An antibody Fv against an archaeal ArsR family regulator

A lysine projects from a helix of the target, an ArsR family transcriptional regulator from Archaea, and meets both chains of the starting antibody Fv. Computation, not measurement, supplies every structure here and decides whether a mutation raises, lowers or preserves binding.

Target: MQRKKYHPDAYLERKRNVIRGLKARTKILEVMGRANALTIKEVSGLAVLSYSTSRHHLRLLEDEQIVKRKGKRPYKWKITGKGQKRLNQLS

Starting Fv: VH: QVQLVQSGAEVKKPGSSVKVSCKASGYTFGDHFMHWVRQAPGQGLEWMGEIIALDDITDYNQRFKGRVTITADESTSTAYMELSSLRSEDTAVYYCARGFETRQQVIAIWGQGTLVTVSS VL: DIVMTQTPLSLSVTPGQPASISCRSSQSLVSSYGLTYLHWYLQKPGQSPQLLIYEVSNRASGVPDRFSGSGSGTDFTLKISRVEAEDVGVYYCMQALSDPYTFGQGTKLEIK

The two are predicted to dock like this:
């Protein structure tokens, strides 16, 4: 039985990974994987998460360099190369 | 439930300013964009701008060229729209409105409107 | 700015008959992630606008199924399969793809 429950980059190395956080970060990374760059507003709508939840987890992902913000406020957020390489190895 | 209650009608002279308040209840105020939309008598709807209180991020319709200032006070769950250098064509009903759930660009819950009349 | 053009601007309908309102945008309303940011509102006489349909075809809570939305890209349609007296008011389409958000001119629906 093979079931991928959470996005590999949803697991933070420097934080405790509780299920609610893993679910939220998985939704965020899935929508960002299909898009070039997104604001928090756009992530909130696409991932079906509150603005505050989206903001919180994007910042946690940024702290581990899985995503980065670009431009000026409102910033657009993008997945970095670090997260992409981990997915290629886990199939 | 979710309610947006706006301040009362105002009569203003040209060149002055008006500040309309919008008190929100029934939801987490900082989690939703608040929009401002106006409607001149017998006319359509015109989006003025938006704010998200959690990050204090605003965005404005360029047609107002810095005459509009949108603010929010999270402690009182109140958003404000101030329009300066008023002209007679600014006579309108001004609405605050909240985004739809997580789809913040879908304007869904509207206040009752505030009539601002600009006359000499 | 994206210009939203509604036709007709006025509509007079016998109760029980269908109604159709067109909305056309000056550019595509489809985002890079495949969502289309076109919404419909009804403003009943003396009331604030109310959301009818979001993202082309999704009915808001409490909106009767006689209301339906369709379209793609730049051309959109709101249909009322059987008009009732409570449907009178002004209908607006709105785009939320880019700033500033813009509305169509409105279509006034009256009962004959």
């Amino acid at each position: 039985m093979q079931r991928k429950k959470y996005h590999p980059d949803a697991y933070l190395e420097r934080k405790r990974n509780v299920i609610r956080g893993l679910k939220a970060r998985t939704k965020i990374l899935e929508v960002m994987g299909r898009a070039n760059a997104l604001t928090i507003k756009e992530v909130s709508g696409l991932a079906v998460l509150s603005y505050s939840t989206s903001r919180h987890h994007l910042r946690l992902l940024e702290d581990e360099q899985i995503v980065k913000r670009k431009g000026k406020r409102p910033y657009k957020w993008k997945i970095t190369g670090k997260g992409q390489k981990r997915l290629n190895q886990l199939s | 439930q979710v309610q947006l209650v706006q301040s009362g009608a105002e009569v203003k002279k040209p060149g002055s300013s008006v500040k309309v308040s919008c008190k929100a209840s029934g939801y987490t105020f900082g989690d939703h964009f608040m929009h401002w939309v106006r409607q001149a008598p017998g006319q359509g709807l015109e989006w003025m701008g938006e704010i998200i209180a959690l990050d204090d991020i605003t965005d404005y319709n360029q047609r107002f060229k810095g005459r509009v200032t949108i603010t929010a006070d999270e402690s009182t769950s109140t958003a404000y729209m101030e329009l300066s250098s008023l002209r007679s064509e600014d006579t309108a009903v001004y609405y605050c409105a909240r985004g739809f759930e997580t789809r913040q660009q879908v304007i869904a819950i509207w206040g009752q409107g505030t009539l601002v009349t600009v006359s000499s | 700015d994206i210009v939203m053009t509604q036709t007709p601007l006025s509509l007079s309908v016998t109760p029980g008959q269908p109604a159709s309102i067109s909305c056309r945008s000056s550019q595509s309303l489809v985002s890079s992630y495949g969502l289309t940011y076109l919404h419909w509102y009804l403003q009943k006489p003396g009331q604030s606008p109310q959301l009818l349909i979001y993202e082309v075809s999704n009915r808001a809570s409490g909106v009767p199924d006689r209301f339906s939305g369709s379209g793609s890209g730049t051309d959109f349609t709101l249909k009322i399969s059987r008009v009732e007296a409570e449907d009178v008011g002004v209908y607006y389409c709105m785009q939320a793809l880019s700033d500033p958000y813009t509305f169509g001119q409105g279509t006034k629906l009256e009962i004959k």

The prefixes H: and L: mark the antibody's heavy and light chains, each numbered sequentially, and unprefixed residues belong to the target. Each round mutates the current lead, initially the starting Fv, and mutations carry forward only when they produce a new lead.

Round 1. What happens on changing H:threonine 102 to leucine and L:tyrosine 33 to asparagine? The threonine rests against Val48 and Leu49, while the tyrosine touches Ala35, Leu38 and Leu46 and hydrogen-bonds to Glu42.

Result: The pair scores below the current lead. No reliable bound structure emerges. Leucine may crowd its site, or asparagine may cover the nonpolar patch poorly.

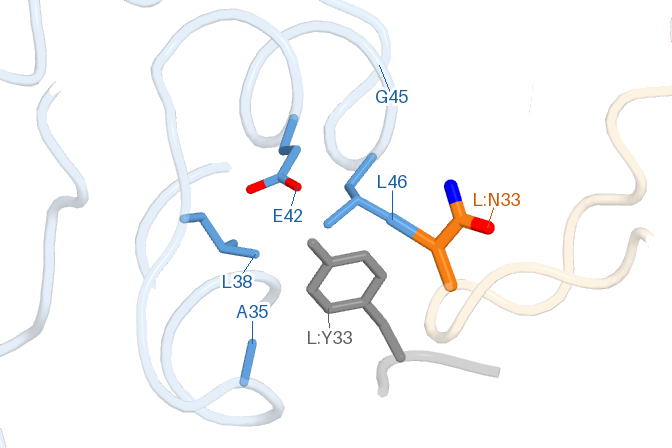
L:tyrosine 33 (gray) to asparagine (orange), with target residues including Ala35, Leu38, Glu42 and Leu46 in blue. Dashes in these pictures mark polar contacts in a single prediction; the discussion ignores those that don't recur across predictions.

Round 2. What about H:threonine 102 to serine alone, at the same contact with Val48 and Leu49?

Result: This is predicted to weaken binding, and the antibody's placement is uncertain. Serine keeps the hydroxyl but lacks the methyl group, which probably helps threonine fit these nonpolar neighbours.

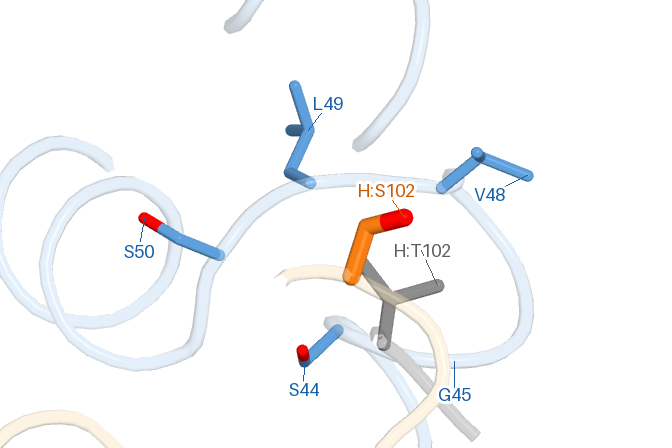
H:threonine 102 to serine, near Gly45, Val48 and Leu49.

Round 3. How do H:phenylalanine 33 to valine and H:aspartate 55 to isoleucine fare? The ring lies against Lys41 and Tyr51. The aspartate nestles against Tyr51 and Arg55, with a hydrogen bond to the former, a salt bridge to the latter and a backbone hydrogen bond to Arg73.

Result: By the model, this variant is far less likely to bind. Its contacts cannot be assigned, but valine offers less surface than a ring, and isoleucine cannot pair with a charge.

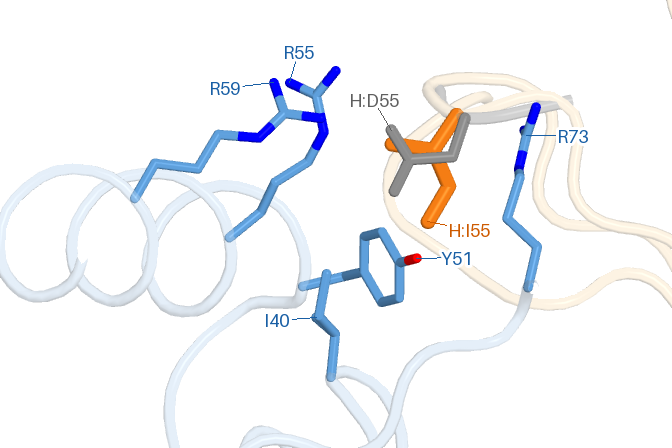
H:aspartate 55 to isoleucine, overlaid on the earlier pose near Tyr51, Arg55 and Arg73.

Round 4. What does L:aspartate 99 to asparagine do? This CDR-L3 residue has no consistent contact with the target.

Result: It scores above the current lead and replaces it. Asparagine makes no consistent contact either, so contacts do not explain the gain. Removing a negative charge may help indirectly.

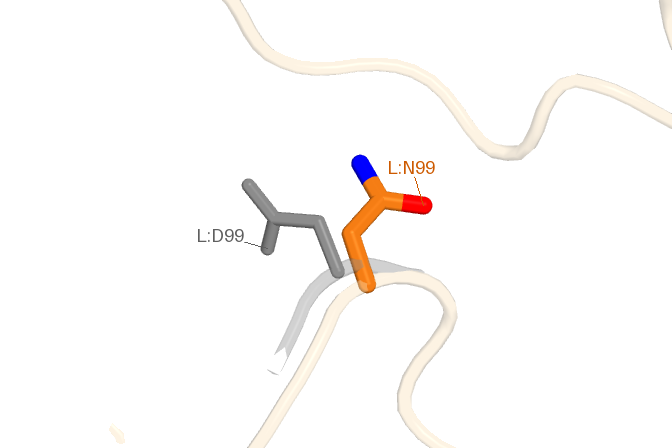
L:aspartate 99 to asparagine, with no target residue close enough to draw.

Round 5. What follows from L:tyrosine 33 to phenylalanine? The tyrosine now touches Leu38, Glu42 and Leu46, still hydrogen-bonding to Glu42.

Result: Predicted binding is about unchanged, and the current lead stays. Phenylalanine lies against Ala35, Leu38 and Leu46 without the hydrogen bond, suggesting that the hydroxyl is dispensable.

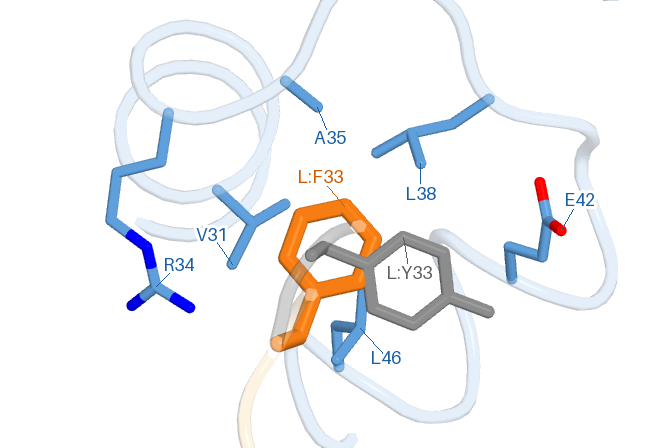
L:tyrosine 33 to phenylalanine, near Ala35, Leu38, Glu42 and Leu46.

Round 6. H:Ile52 leans on Tyr51. What comes of changing H:isoleucine 52 to methionine?

Result: The mutation is predicted to weaken binding. Methionine still meets Tyr51, and H:Ile57 gains contact with Pro74. However, H:Asp31 loses its hydrogen bond to the Ser52 backbone, and H:Leu54 parts from Ser52. The longer, unbranched side chain may shift the neighbouring loops.

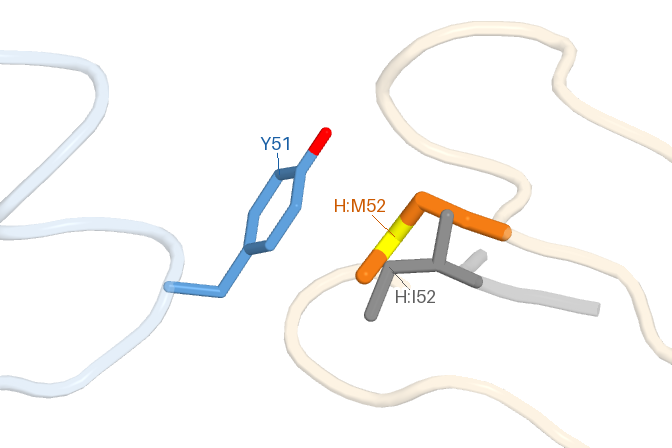
H:isoleucine 52 to methionine, beside Tyr51.

Round 7. What about H:phenylalanine 33 to methionine with L:tyrosine 101 to methionine? The phenylalanine contacts Lys41 and Tyr51, and the tyrosine hydrogen-bonds to Lys41.

Result: The variant scores far below the current lead and cannot be placed with confidence. Replacing both rigid rings with flexible chains may undo the enclosure around Lys41.

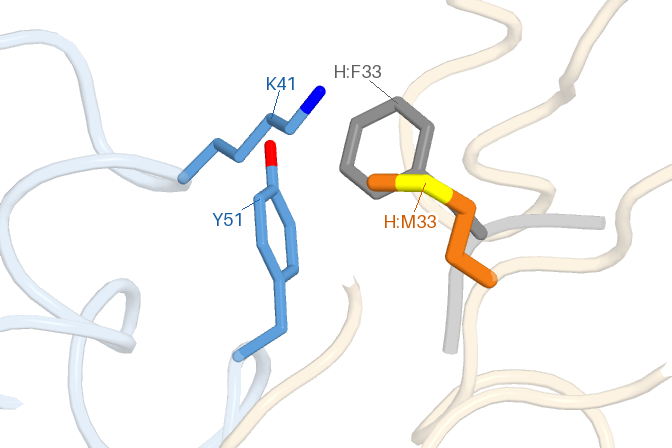
H:phenylalanine 33 to methionine, beside Lys41 and Tyr51.

Round 8. How do H:glutamate 50 to tryptophan and H:glutamine 104 to aspartate fare? The glutamate forms a salt bridge with Lys41, and the glutamine rests against that lysine.

Result: Together they are predicted to weaken binding greatly. There is no dependable structure to inspect. Tryptophan removes a charge partner and adds bulk, for which the new aspartate apparently cannot compensate.

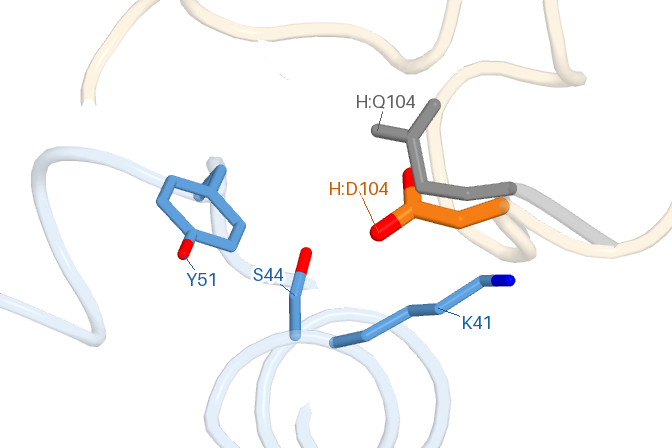
H:glutamine 104 to aspartate, overlaid on the earlier pose near Lys41, Ser44 and Tyr51.

Round 9. What happens with H:isoleucine 52 to tyrosine, H:aspartate 55 to proline and L:tyrosine 33 to proline? The isoleucine touches Tyr51, the aspartate engages Tyr51, Arg55 and Arg73, and the tyrosine meets Leu38, Glu42 and Leu46.

Result: Binding becomes far less likely, by the model, which settles on no clear arrangement. The prolines remove polar groups and might distort their loops, though no single mutation can be blamed.

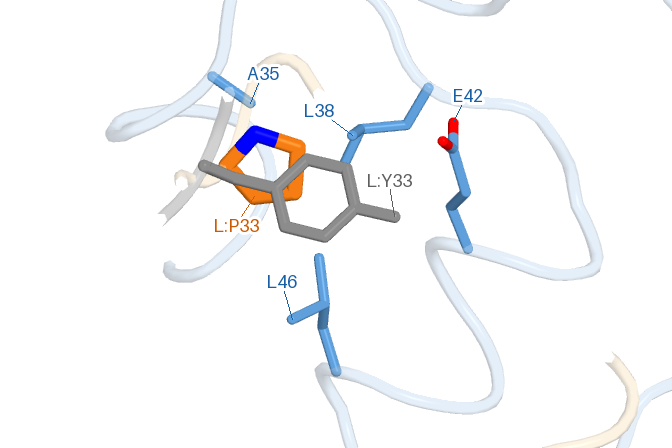
L:tyrosine 33 to proline, near Ala35, Leu38, Glu42 and Leu46.

Round 10. What about H:phenylalanine 33 to tryptophan and H:isoleucine 57 to methionine? The phenylalanine sits against Lys41 and Tyr51, while the isoleucine only grazes Tyr51, Arg73 and Pro74.

Result: This pair scores far below the current lead, with its contacts unresolved. Valine, methionine and tryptophan at H:33 all accompany large losses, hinting at a snug fit for phenylalanine, although none is tested alone.

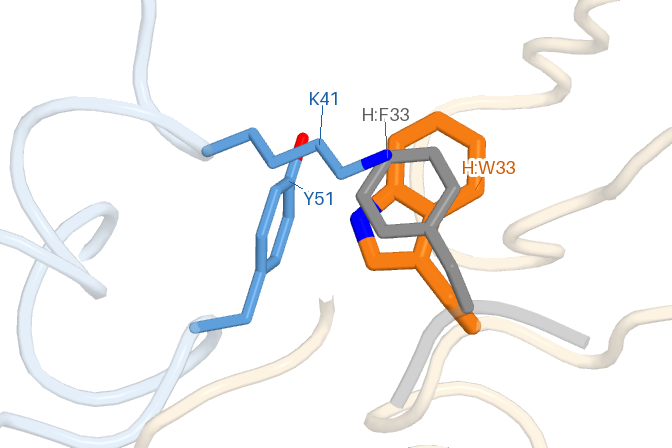
H:phenylalanine 33 to tryptophan, beside Lys41 and Tyr51.

Round 11. What follows from H:aspartate 55 to asparagine and L:tyrosine 33 to leucine? The aspartate pairs with Arg55 and bonds to Tyr51 and Arg73. The tyrosine covers Leu38, Glu42 and Leu46.

Result: The mutations are predicted to weaken binding. Asparagine keeps the hydrogen bonds and packing but loses the salt bridge. Leucine touches Arg34, Ala35 and Leu46, and H:Ile57 gains contact with Arg73. The missing charge, the missing ring or both could be responsible.

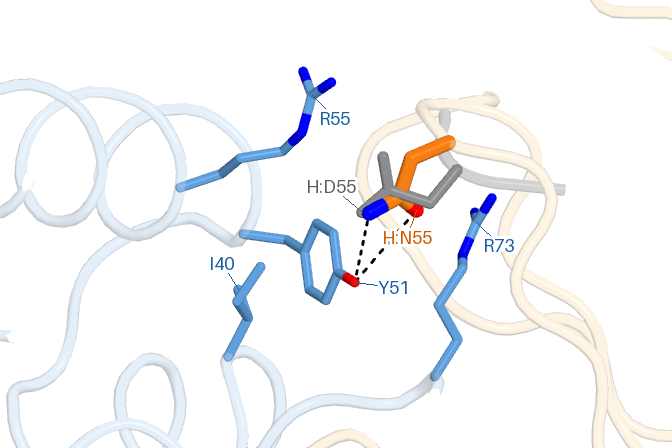
H:aspartate 55 to asparagine, near Tyr51, Arg55 and Arg73.

Round 12. How do H:leucine 54 to isoleucine, H:threonine 102 to serine and L:tyrosine 33 to leucine fare? H:Leu54 touches Tyr51, Ser52 and Arg55. H:Thr102 meets Val48 and Leu49 and shares a backbone hydrogen bond with Gly45, while L:Tyr33 contacts Leu38, Glu42 and Leu46.

Result: The combination scores below the current lead. H:Ile54 loses Ser52, H:Ser102 keeps only Leu49, and L:Leu33 touches Arg34 and Leu46. The bond from H:Asp31 to the Ser52 backbone also disappears. Several small losses probably add up.

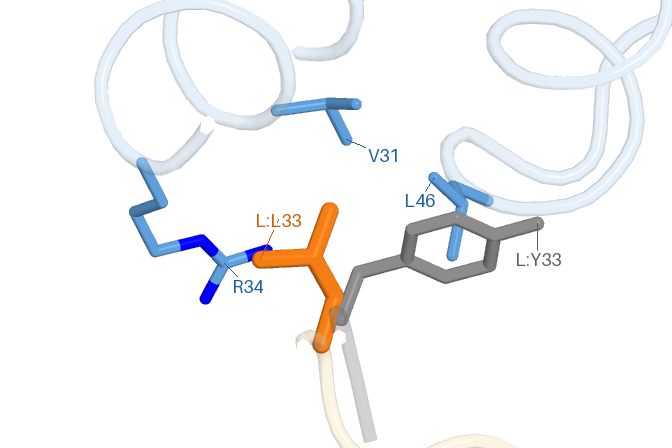
L:tyrosine 33 to leucine near Val31, Arg34 and Leu46, with the old binder overlaid on the new pose.

Round 13. What happens with H:glutamine 105 to tryptophan and L:leucine 35 to isoleucine? The glutamine just brushes Lys41, and the leucine rests on Leu46.

Result: By the model, the variant is more likely to bind, and it becomes the current lead. Tryptophan lies over Gly45 and Leu46, isoleucine keeps the Leu46 contact, and H:Ile57 settles against Pro74. Glycine leaves room on a helix surface that a broad ring could fill, a plausible reason that this pair does not isolate.

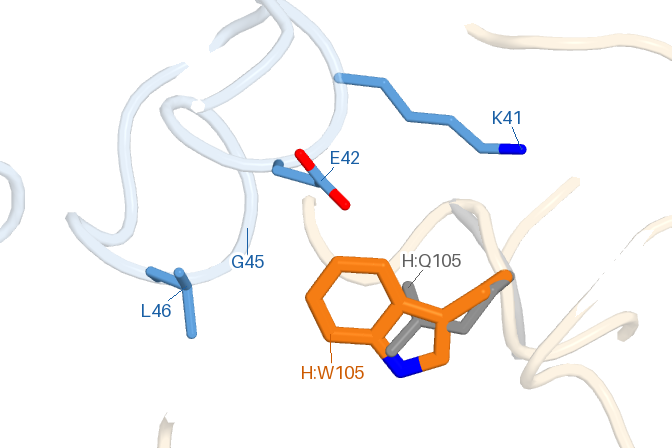
H:glutamine 105 to tryptophan, near Lys41, Glu42, Gly45 and Leu46.

Round 14. What about H:glutamate 50 to aspartate, H:threonine 102 to alanine and L:tyrosine 101 to threonine? The glutamate's salt bridge and the tyrosine's hydrogen bond both go to Lys41, while H:Thr102 touches Val48 and Leu49.

Result: These are predicted to weaken binding. H:Asp50 scarcely reaches Lys41, and L:Thr101 has no lasting target contact. H:Ala102 keeps Val48 and forms a backbone hydrogen bond with Gly45, but loses Leu49. The shorter side chains probably lack reach, even where the charge or hydroxyl survives.

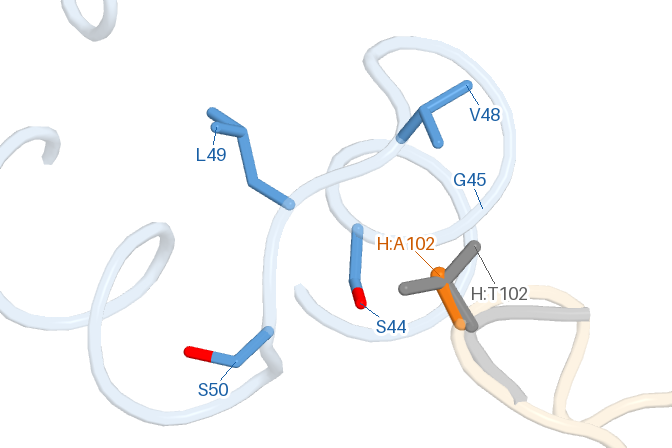
H:threonine 102 to alanine, near Gly45, Val48 and Leu49.

Round 15. What comes of H:glutamine 104 to proline, L:serine 31 to asparagine and L:tyrosine 33 to phenylalanine? The glutamine touches Lys41, the serine has no regular target partner, and the tyrosine now contacts only Leu46.

Result: The variant scores above the current lead and takes its place. Proline keeps the Lys41 contact, asparagine grazes Leu46, and phenylalanine spreads across Val31, Arg34, Ala35 and Leu46. H:Glu101 gains contact with Ser50, while L:Ile35 leaves Leu46. Proline may stiffen CDR-H3. Since the phenylalanine mutation alone is about neutral in round 5, any benefit from it probably depends on its surroundings.

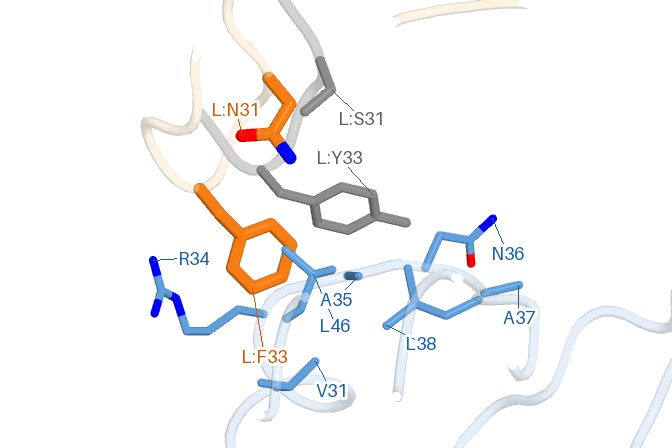
L:tyrosine 33 to phenylalanine and L:serine 31 to asparagine, near Val31, Arg34, Ala35 and Leu46.

The best design overall combines the mutations of rounds 4, 13 and 15. It scores far above the starting Fv, and its interface is predicted with moderate confidence.

Final Fv: VH: QVQLVQSGAEVKKPGSSVKVSCKASGYTFGDHFMHWVRQAPGQGLEWMGEIIALDDITDYNQRFKGRVTITADESTSTAYMELSSLRSEDTAVYYCARGFETRPWVIAIWGQGTLVTVSS VL: DIVMTQTPLSLSVTPGQPASISCRSSQSLVNSFGITYLHWYLQKPGQSPQLLIYEVSNRASGVPDRFSGSGSGTDFTLKISRVEAEDVGVYYCMQALSNPYTFGQGTKLEIK

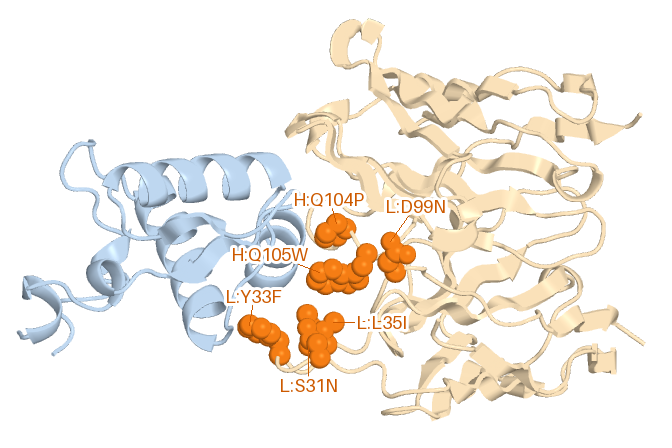
The final complex, with the target pale blue, the binder pale orange and side chains that differ from the start as orange spheres.

For this target, the predictions favor surrounding Lys41 with a long acidic side chain at H:50, tyrosine at L:101 and phenylalanine at H:33. Around Tyr51, Ser52 and Arg55, they favor the hydrogen bonds of H:Asp31, the branched nonpolar H:Ile52 and H:Leu54, and the negative charge of H:Asp55. Threonine at H:102 suits Val48 and Leu49, while aromatic rings at H:105 and L:33 suit the surface around Gly45 and Leu46. Proline is accommodated at H:104, and asparagine is preferred to aspartate at L:99.

The predictions disfavor shortening the partners of Lys41, replacing H:Phe33, removing the H:Asp55 charge or the L:33 ring, resizing H:Thr102, and placing methionine at H:52. The preferences at H:52, H:102 and L:99 have support from single mutations, while the rest are inferred from combinations and modelled contacts.